# Fitting a nanobody to an FeS cluster biogenesis protein

How can a binder cover greasy side chains while satisfying the charges and backbone groups beside them? That is the problem posed by this site on an FeS cluster biogenesis domain-containing protein from Paenibacillus larvae. All structures and binding effects here are model predictions, untested at the bench.

Target: MHLTITEAAERILSPLLQEPSTWLKLVYDIEGCGCAVDGVPTLWLVNECKPTDKIARGSSFDVLYNPKQEIFFEEDIKIDYSKDSKAFTLSSPNQIYSVSINLVNKKHIQN

Starting nanobody: EVQLVESGGGLVQAGGSLRLSCVASGIIIYNDAMAWYRQPPGNERDWVATIINDLTFYADSVKGRFTVSRDNAKNTLYLQMNSLEPEDTATYYCWDIDDIIWGQGTLVTVSS

This is the structural model for those sequences.
């Protein structure tokens, strides 16, 4: 998985990810739909890199993903931030996955 | 002209509290992604807190002590700083991430 983060998105995310033991994770979140096939892409801030996590290539900082969820994404994907909508977006050259993805703070929740 | 002006800095004893304000003029900052940074004397500028819509994020060194907020009606960003420590001594800057504008800074000095 090759993941690009635009300059606009990086300005927001970079300071958050410079904190110790903090990672960004791309998640296909099923909580909103009740079915894994109909989940939504979400960004999590986490305190833990799980042994099952993989690191996406092509960004200035590590982005984690679960390889079991890789099938929901194309090989080349991009995270952008829209000033007009005040939201992060996820797309590929072929499609827009979401015009408004959530950034969810999962730091310190499970501990 | 477009500017962000911080205020509320000063000298305070350890354990004390201050509230910083960042007033925007020439732009409207409501719903913008905004942040507070600080630059300790002789050091690089460090991230303190970010607010995006209603979501807030804090550096580990300030969590539980500092609260970022804003008043859209007053076009103002706030940083409430409680339980101040000498290590919090710095010039504090507000940053409008969406419009890429920095304030001029306000000095906070925490004495032991």
């Amino acid at each position: 998985m090759h993941l690009t983060i635009t300059e606009a998105a990086e300005r927001i995310l970079s300071p958050l990810l410079q904190e110790p033991s903090t990672w960004l994770k791309l998640v296909y979140d099923i909580e909103g739909c009740g079915c894994a096939v109909d989940g939504v892409p979400t960004l999590w801030l986490v305190n833990e890199c799980k042994p099952t996590d993989k690191i996406a290539r092509g960004s200035s900082f590590d982005v984690l993903y679960n390889p079991k969820q890789e099938i929901f994404f194309e090989e080349d994907i991009k995270i952008d931030y829209s000033k007009d909508s005040k939201a992060f977006t996820l797309s590929s050259p072929n499609q827009i996955y979401s015009v408004s993805i959530n950034l969810v703070n999962k730091k310190h929740i499970q501990n | 002209e477009v500017q962000l002006v911080e205020s509320g800095g000063g000298l305070v004893q350890a354990g004390g509290s201050l509230r910083l304000s960042c007033v925007a003029s020439g732009i409207i900052i409501y719903n913008d992604a905004m942040a507070w940074y600080r630059q300790p004397p002789g050091n690089e500028r460090d991230w303190v807190a970010t607010i995006i819509n209603d979501l807030t994020f804090y550096a580990d060194s300030v969590k539980g002590r500092f609260t970022v907020s804003r008043d859209n009606a007053k076009n103002t960003l706030y940083l409430q700083m409680n339980s101040l420590e000498p290590e919090d001594t710095a010039t504090y800057y507000c940053w409008d991430i969406d419009d890429i504008i920095w304030g001029q800074g306000t000095l906070v000095t925490v004495s032991s």

Numbering is sequential along each chain and follows no antibody scheme. Each trial makes swaps in the parent sequence, the best binder so far.

At the outset, binder A33, W47, I52 and I97 lie against the target helix running from R11 to L16. Binder F57 sits among target L16, L45, L103 and N105, while binder aspartates pair with target lysines.

## Trial 1

What do I28→T in CDR1 and I100→V in CDR3 do to binding?

Result: Computed binding is essentially unchanged, and the parent sequence stays. Position 28 has no lasting target contact with either side chain. Valine, one carbon shorter than isoleucine, still rests against target R11, so that contact appears to tolerate trimming.

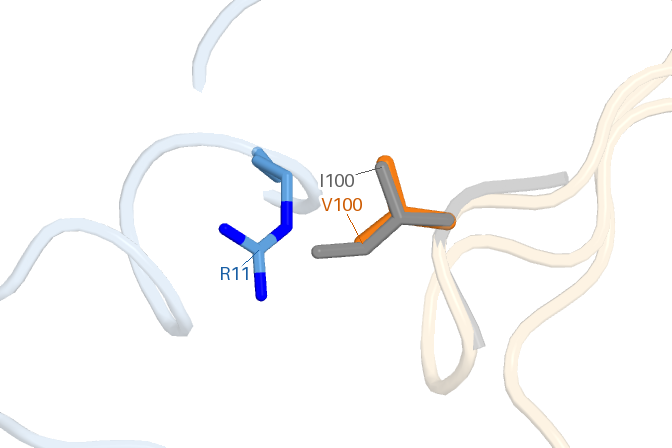
I100→V beside target R11, with the old side chain gray, the new one orange and target residues blue. Here and below, any dashes link polar atoms that lie close in one sampled model; the description keeps to bonds found in a majority of the models.

## Trial 2

How does the binder fare with N31→H in CDR1 and A59→G in CDR2?

Result: Predicted affinity falls. Before and after, position 31 only grazes target K86 and position 59 only grazes target E19. The contacts do not explain the loss.

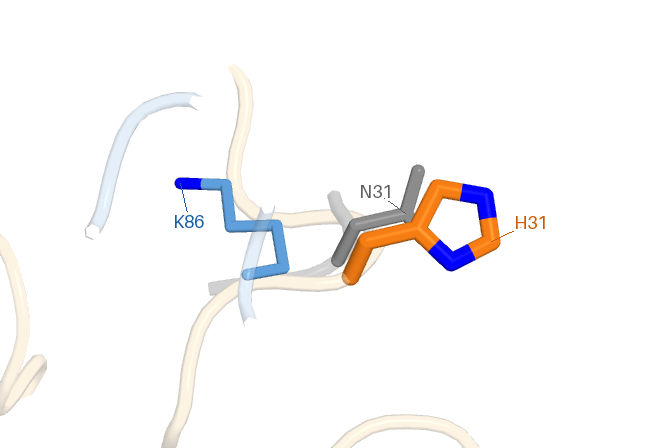
N31→H near target K86.

## Trial 3

What follows from N53→D and A59→N, both in CDR2?

Result: Computed binding goes down sharply, and no reliable pose emerges. In the parent sequence, N53 hydrogen-bonds to the backbone of target K86. Aspartate lacks the amide's donor group, which may matter, but the larger residue near target E19 could also be responsible.

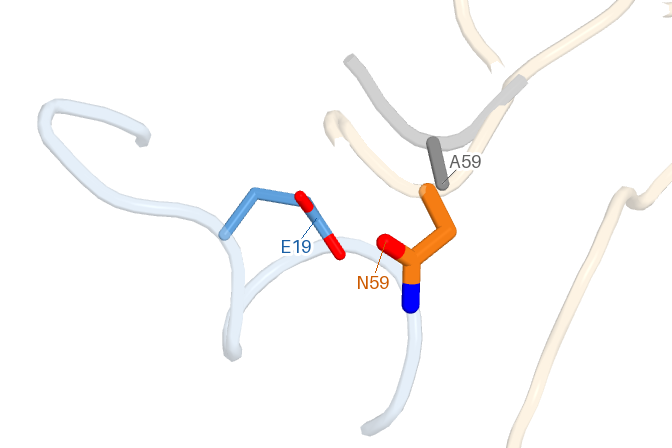
A59→N near target E19.

## Trial 4

What happens with T50→L and N53→Q in CDR2, plus W95→E and I97→W in CDR3?

Result: The combination is computed to be highly unfavorable, with no dependable pose. Binder I97 normally fits against target R11 and I12, where tryptophan may be too bulky. With several swaps at once, none can be singled out.

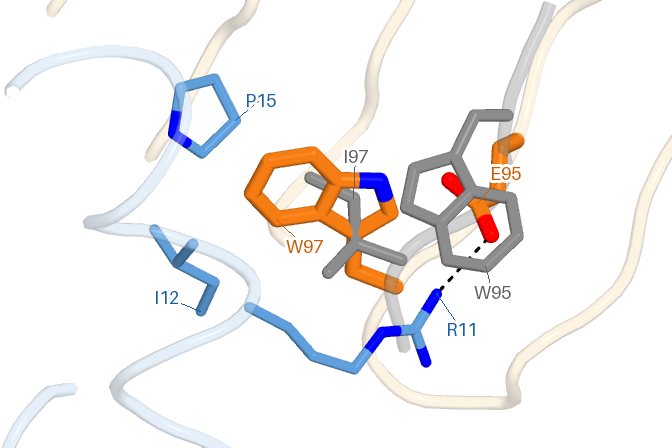
I97→W and W95→E near target R11, I12 and P15.

## Trial 5

What is the effect of F57→Y and A59→L in CDR2?

Result: The variant is predicted to bind more weakly. Tyrosine adds a hydrogen bond to the backbone of target L103 but gives up phenylalanine's contacts with target L45 and N105. Binder L59 reaches target E19, while binder W47 loses it. The new contacts apparently fail to repay the disturbed packing.

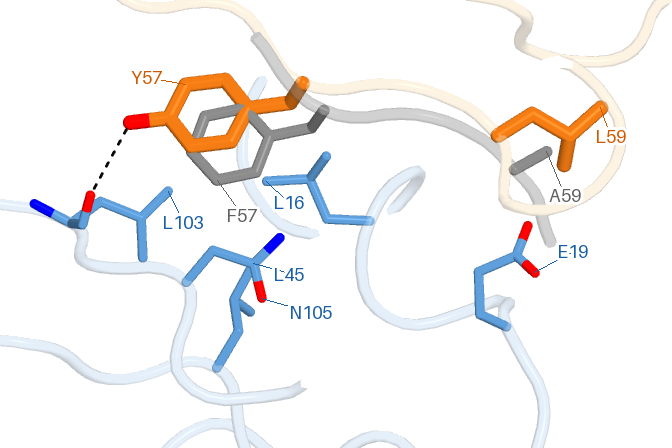
F57→Y and A59→L among target L16, E19, L45, L103 and N105.

## Trial 6

Where do A33→Y, F57→T, D98→M and I100→S, spread over all three loops, leave the binder?

Result: Predicted affinity falls steeply, and the binder cannot be placed with confidence. Threonine probably cannot fill the space among the target's leucines, and tyrosine may crowd target I12. Methionine also removes the charge that pairs with target K86, so the cause is unresolved.

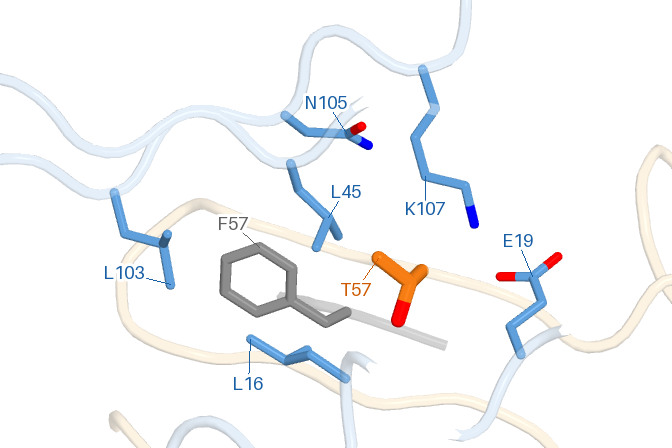
F57→T near target L16, L45, L103 and N105.

## Trial 7

How do N53→Q and L55→Q in CDR2 affect binding?

Result: Computed binding goes up, and this becomes the parent sequence. Q53 preserves the hydrogen bond to the backbone of target K86. Where L55 merely brushes target L103, Q55 lies against target V104 and hydrogen-bonds to the backbone of N105. A long amide plausibly suits this strand's exposed backbone, though neither swap is tested alone.

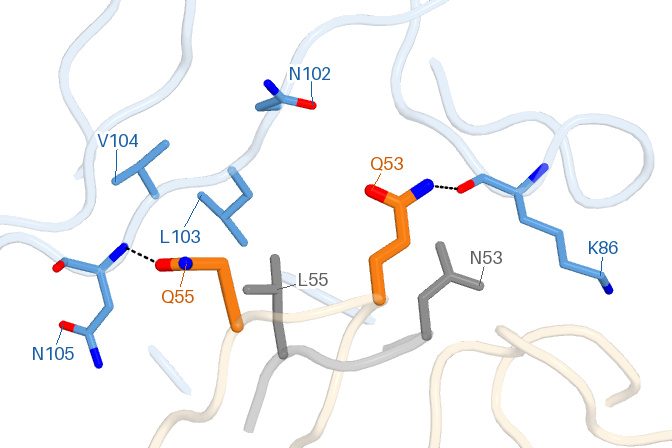
N53→Q and L55→Q with target K86, L103, V104 and N105.

## Trial 8

What comes of D99→Y and I100→L in CDR3?

Result: The variant is predicted to bind more tightly, and both swaps carry forward. Tyrosine gives up the salt bridge to target K83 and only skims K83 and K86, while leucine keeps the contact with target R11. The contacts offer no clear reason for the gain, but that salt bridge seems dispensable.

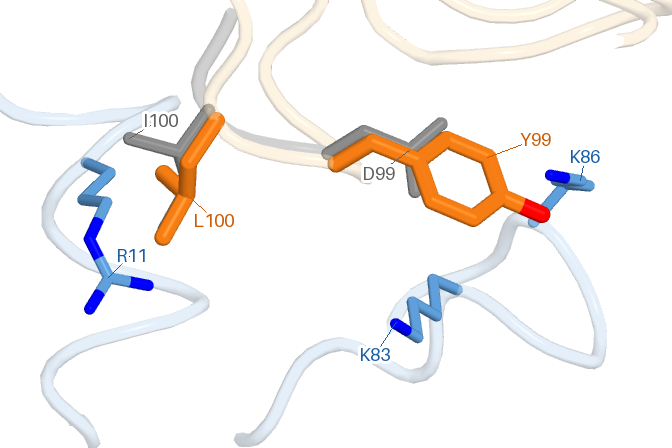
D99→Y and I100→L near target R11, K83 and K86.

## Trial 9

What do Q53→G and Q55→L in CDR2 do alongside Y99→D and L100→V in CDR3?

Result: Together they are computed to be strongly unfavorable. Glycine loses the hydrogen bond to target K86, and leucine loses the hold on target V104 and N105. Binder T56 also drops its backbone bond to N105. The salt bridge to target K83 returns but apparently cannot make up for the loosened CDR2.

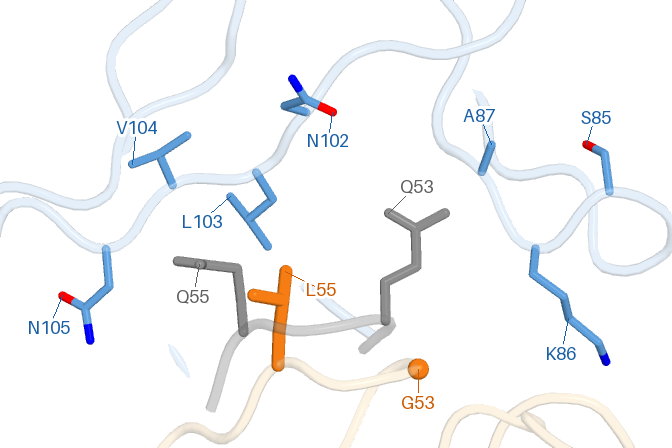
Q55→L and Q53→G near target K86, L103, V104 and N105.

## Trial 10

How does binding respond to Y30→N and D32→R in CDR1, with T50→V and F57→Y in CDR2?

Result: Computed binding drops a long way. Arginine replaces the salt bridge to target K86 with a like charge, probably a repulsive one. V50 settles against target L16 and Y57 again bonds to the backbone of target L103, but binder Q55 and T56 let go of the strand around target N105. Either disruption could contribute.

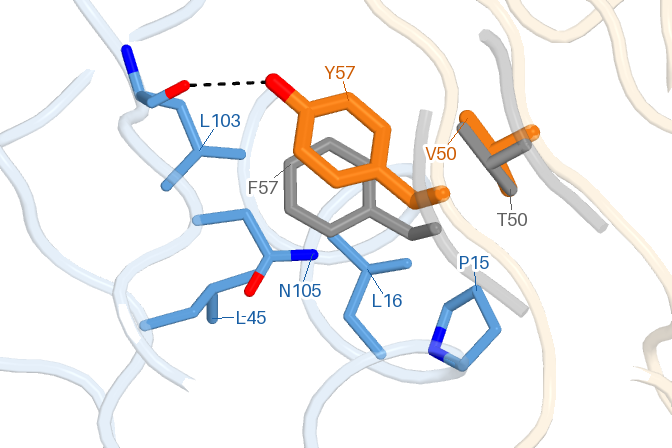
F57→Y and T50→V among target P15, L16, L45, L103 and N105.

## Trial 11

What happens with D32→Q in CDR1 and Y99→R in CDR3?

Result: Predicted affinity falls. Glutamine touches target K86 but cannot form aspartate's salt bridge, and binder D98 loses its bridge to that lysine too. Arginine finds no stable partner. Making the binder more positive beside the target's lysines is a plausible cost.

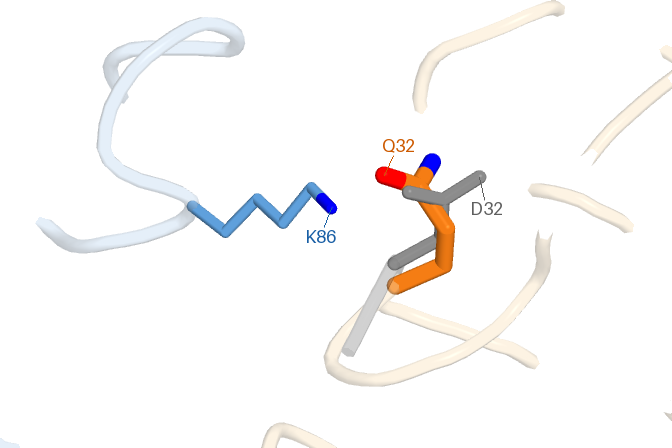
D32→Q beside target K86.

## Trial 12

What is the outcome of Y30→H, T56→S, F57→K and Y99→L, across all three loops?

Result: The variant is predicted to bind far more weakly, without a trustworthy pose. Lysine would put a charge where phenylalanine nestles among target L16, L45 and L103. Burying a charge is costly, making this a likely but unproven cause.

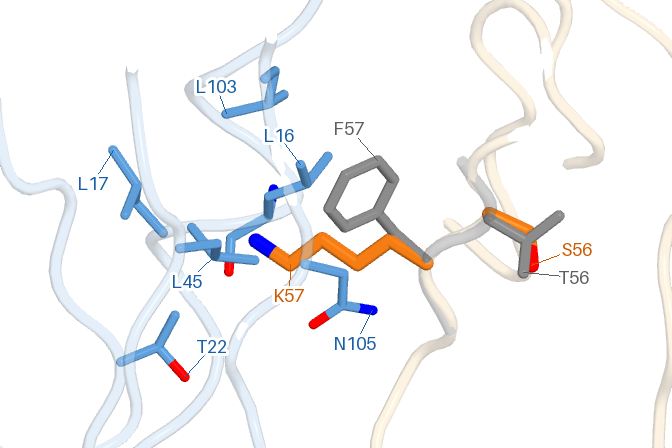
F57→K and T56→S, laid onto the parent sequence's pose, near target L16, L45, L103 and N105.

## Trial 13

How does the binder do with A33→M in CDR1, F57→W and A59→Y in CDR2, and D98→K in CDR3?

Result: Computed binding goes down heavily, and no convincing complex forms. The larger side chains may crowd target I12, L16 and E19. Lysine at 98 also reverses a charge next to target K83 and K86, and these effects cannot be separated.

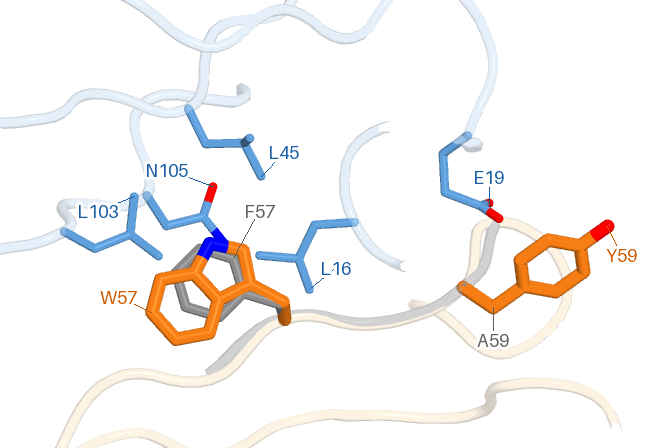
F57→W and A59→Y, laid onto the parent sequence's pose, near target L16, E19, L45 and L103.

## Trial 14

What follows from T50→E and A59→G in CDR2, with Y99→R and L100→K in CDR3?

Result: This set is computed to be very unfavorable, leaving the pose uncertain. In the parent sequence's arrangement, glutamate would sit near the nonpolar target L16, and the new positive charges near target R11 and K83. Any of these mismatches might contribute.

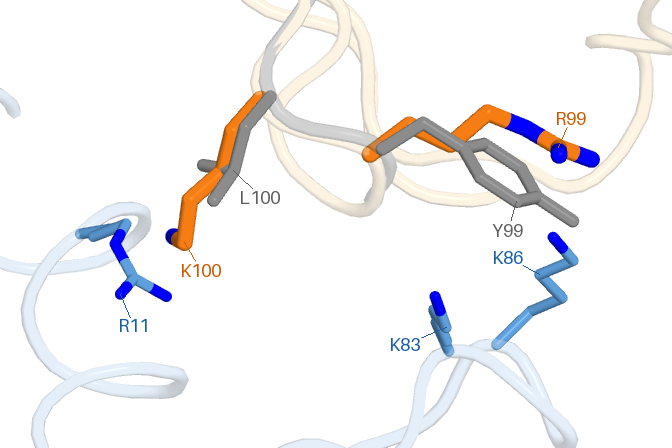
Y99→R and L100→K, laid onto the parent sequence's pose, near target R11, K83 and K86.

## Trial 15

What do Y30→E in CDR1, I52→V in CDR2, and W95→Y and D98→A in CDR3 do together?

Result: Predicted affinity rises, and all these swaps enter the parent sequence. Binder E30 and I28 now use their backbones to hydrogen-bond to target K86. A98 still touches target Y81 and K83 but loses aspartate's bonds to Y81 and K86. V52 and Y95 sit more lightly on the target helix. Closer engagement of K86 by CDR1 may outweigh these losses, though no swap is isolated.

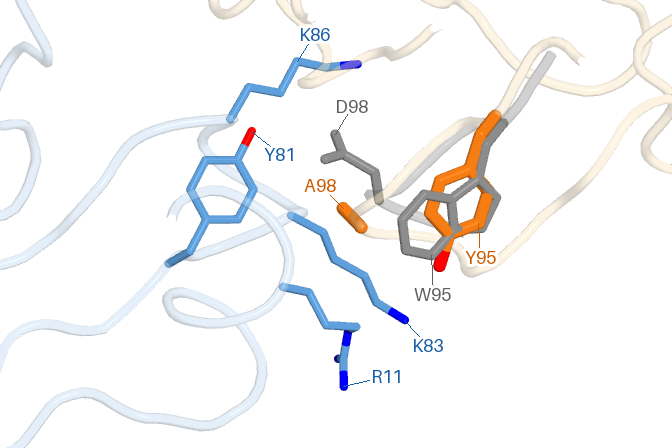
D98→A and W95→Y near target R11, Y81, K83 and K86.

## Trial 16

What is the effect of F57→Y in CDR2 with L100→W in CDR3?

Result: Computed binding goes down markedly. Tryptophan keeps the contact with target R11, and tyrosine keeps phenylalanine's neighbors while bonding to the backbone of target L103. Yet binder Q55 and T56 release the strand around target N105, as in trial 10. The shared hydroxyl may displace CDR2, although tryptophan could contribute.

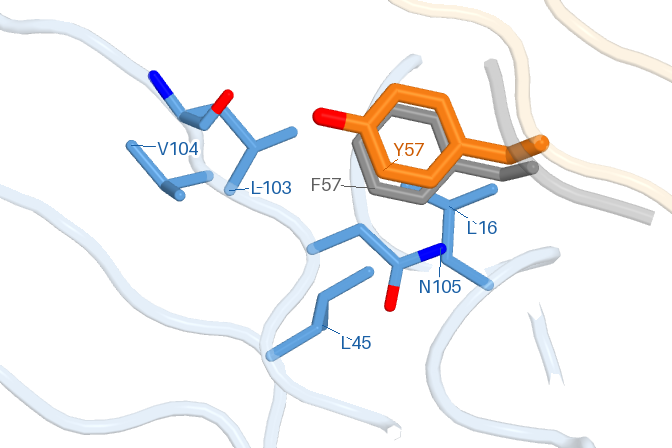
F57→Y among target L16, L45, L103, V104 and N105.

## The final design and what the target wants

The best design combines the swaps of trials 7, 8 and 15. It is predicted to bind far more tightly than the starting nanobody, with a confidently modelled interface.

Final nanobody: EVQLVESGGGLVQAGGSLRLSCVASGIIIENDAMAWYRQPPGNERDWVATIVQDQTFYADSVKGRFTVSRDNAKNTLYLQMNSLEPEDTATYYCYDIAYLIWGQGTLVTVSS

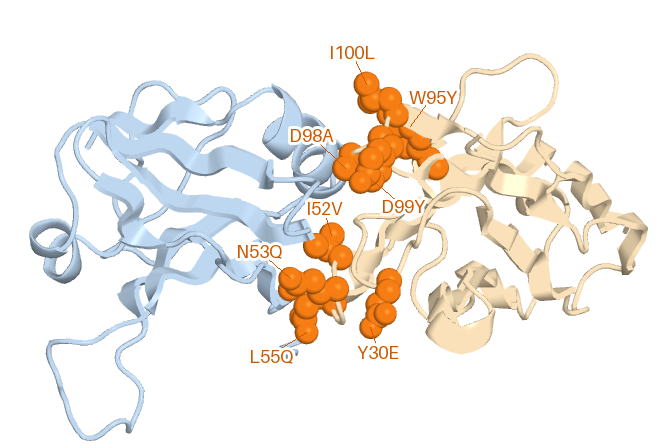
The final complex, with the target pale blue, the binder pale orange and side chains that differ from the start as orange spheres.

The predictions favor phenylalanine at binder position 57, among target L16, L45 and L103. Every variant replacing it fares worse, even when tyrosine adds a hydrogen bond, though other swaps always accompany it. Nearby, they favor glutamines at 53 and 55, bonding to the backbone at target K86 and N105, with binder T56 also holding N105.

Around target K86, the favored binder keeps acidic D32 and adds backbone hydrogen bonds from I28 and E30. Salt bridges from binder positions 98 and 99 appear optional, since alanine and tyrosine serve there. Against the target helix, it presents nonpolar A33, W47, I97 and L100.

The predictions argue against enlarging binder A33, replacing A59, placing charges beside the target's leucines, or adding positive side chains near target R11, K83 and K86. Because these swaps all come in combinations, the guidance is firmer for patterns than for any single residue.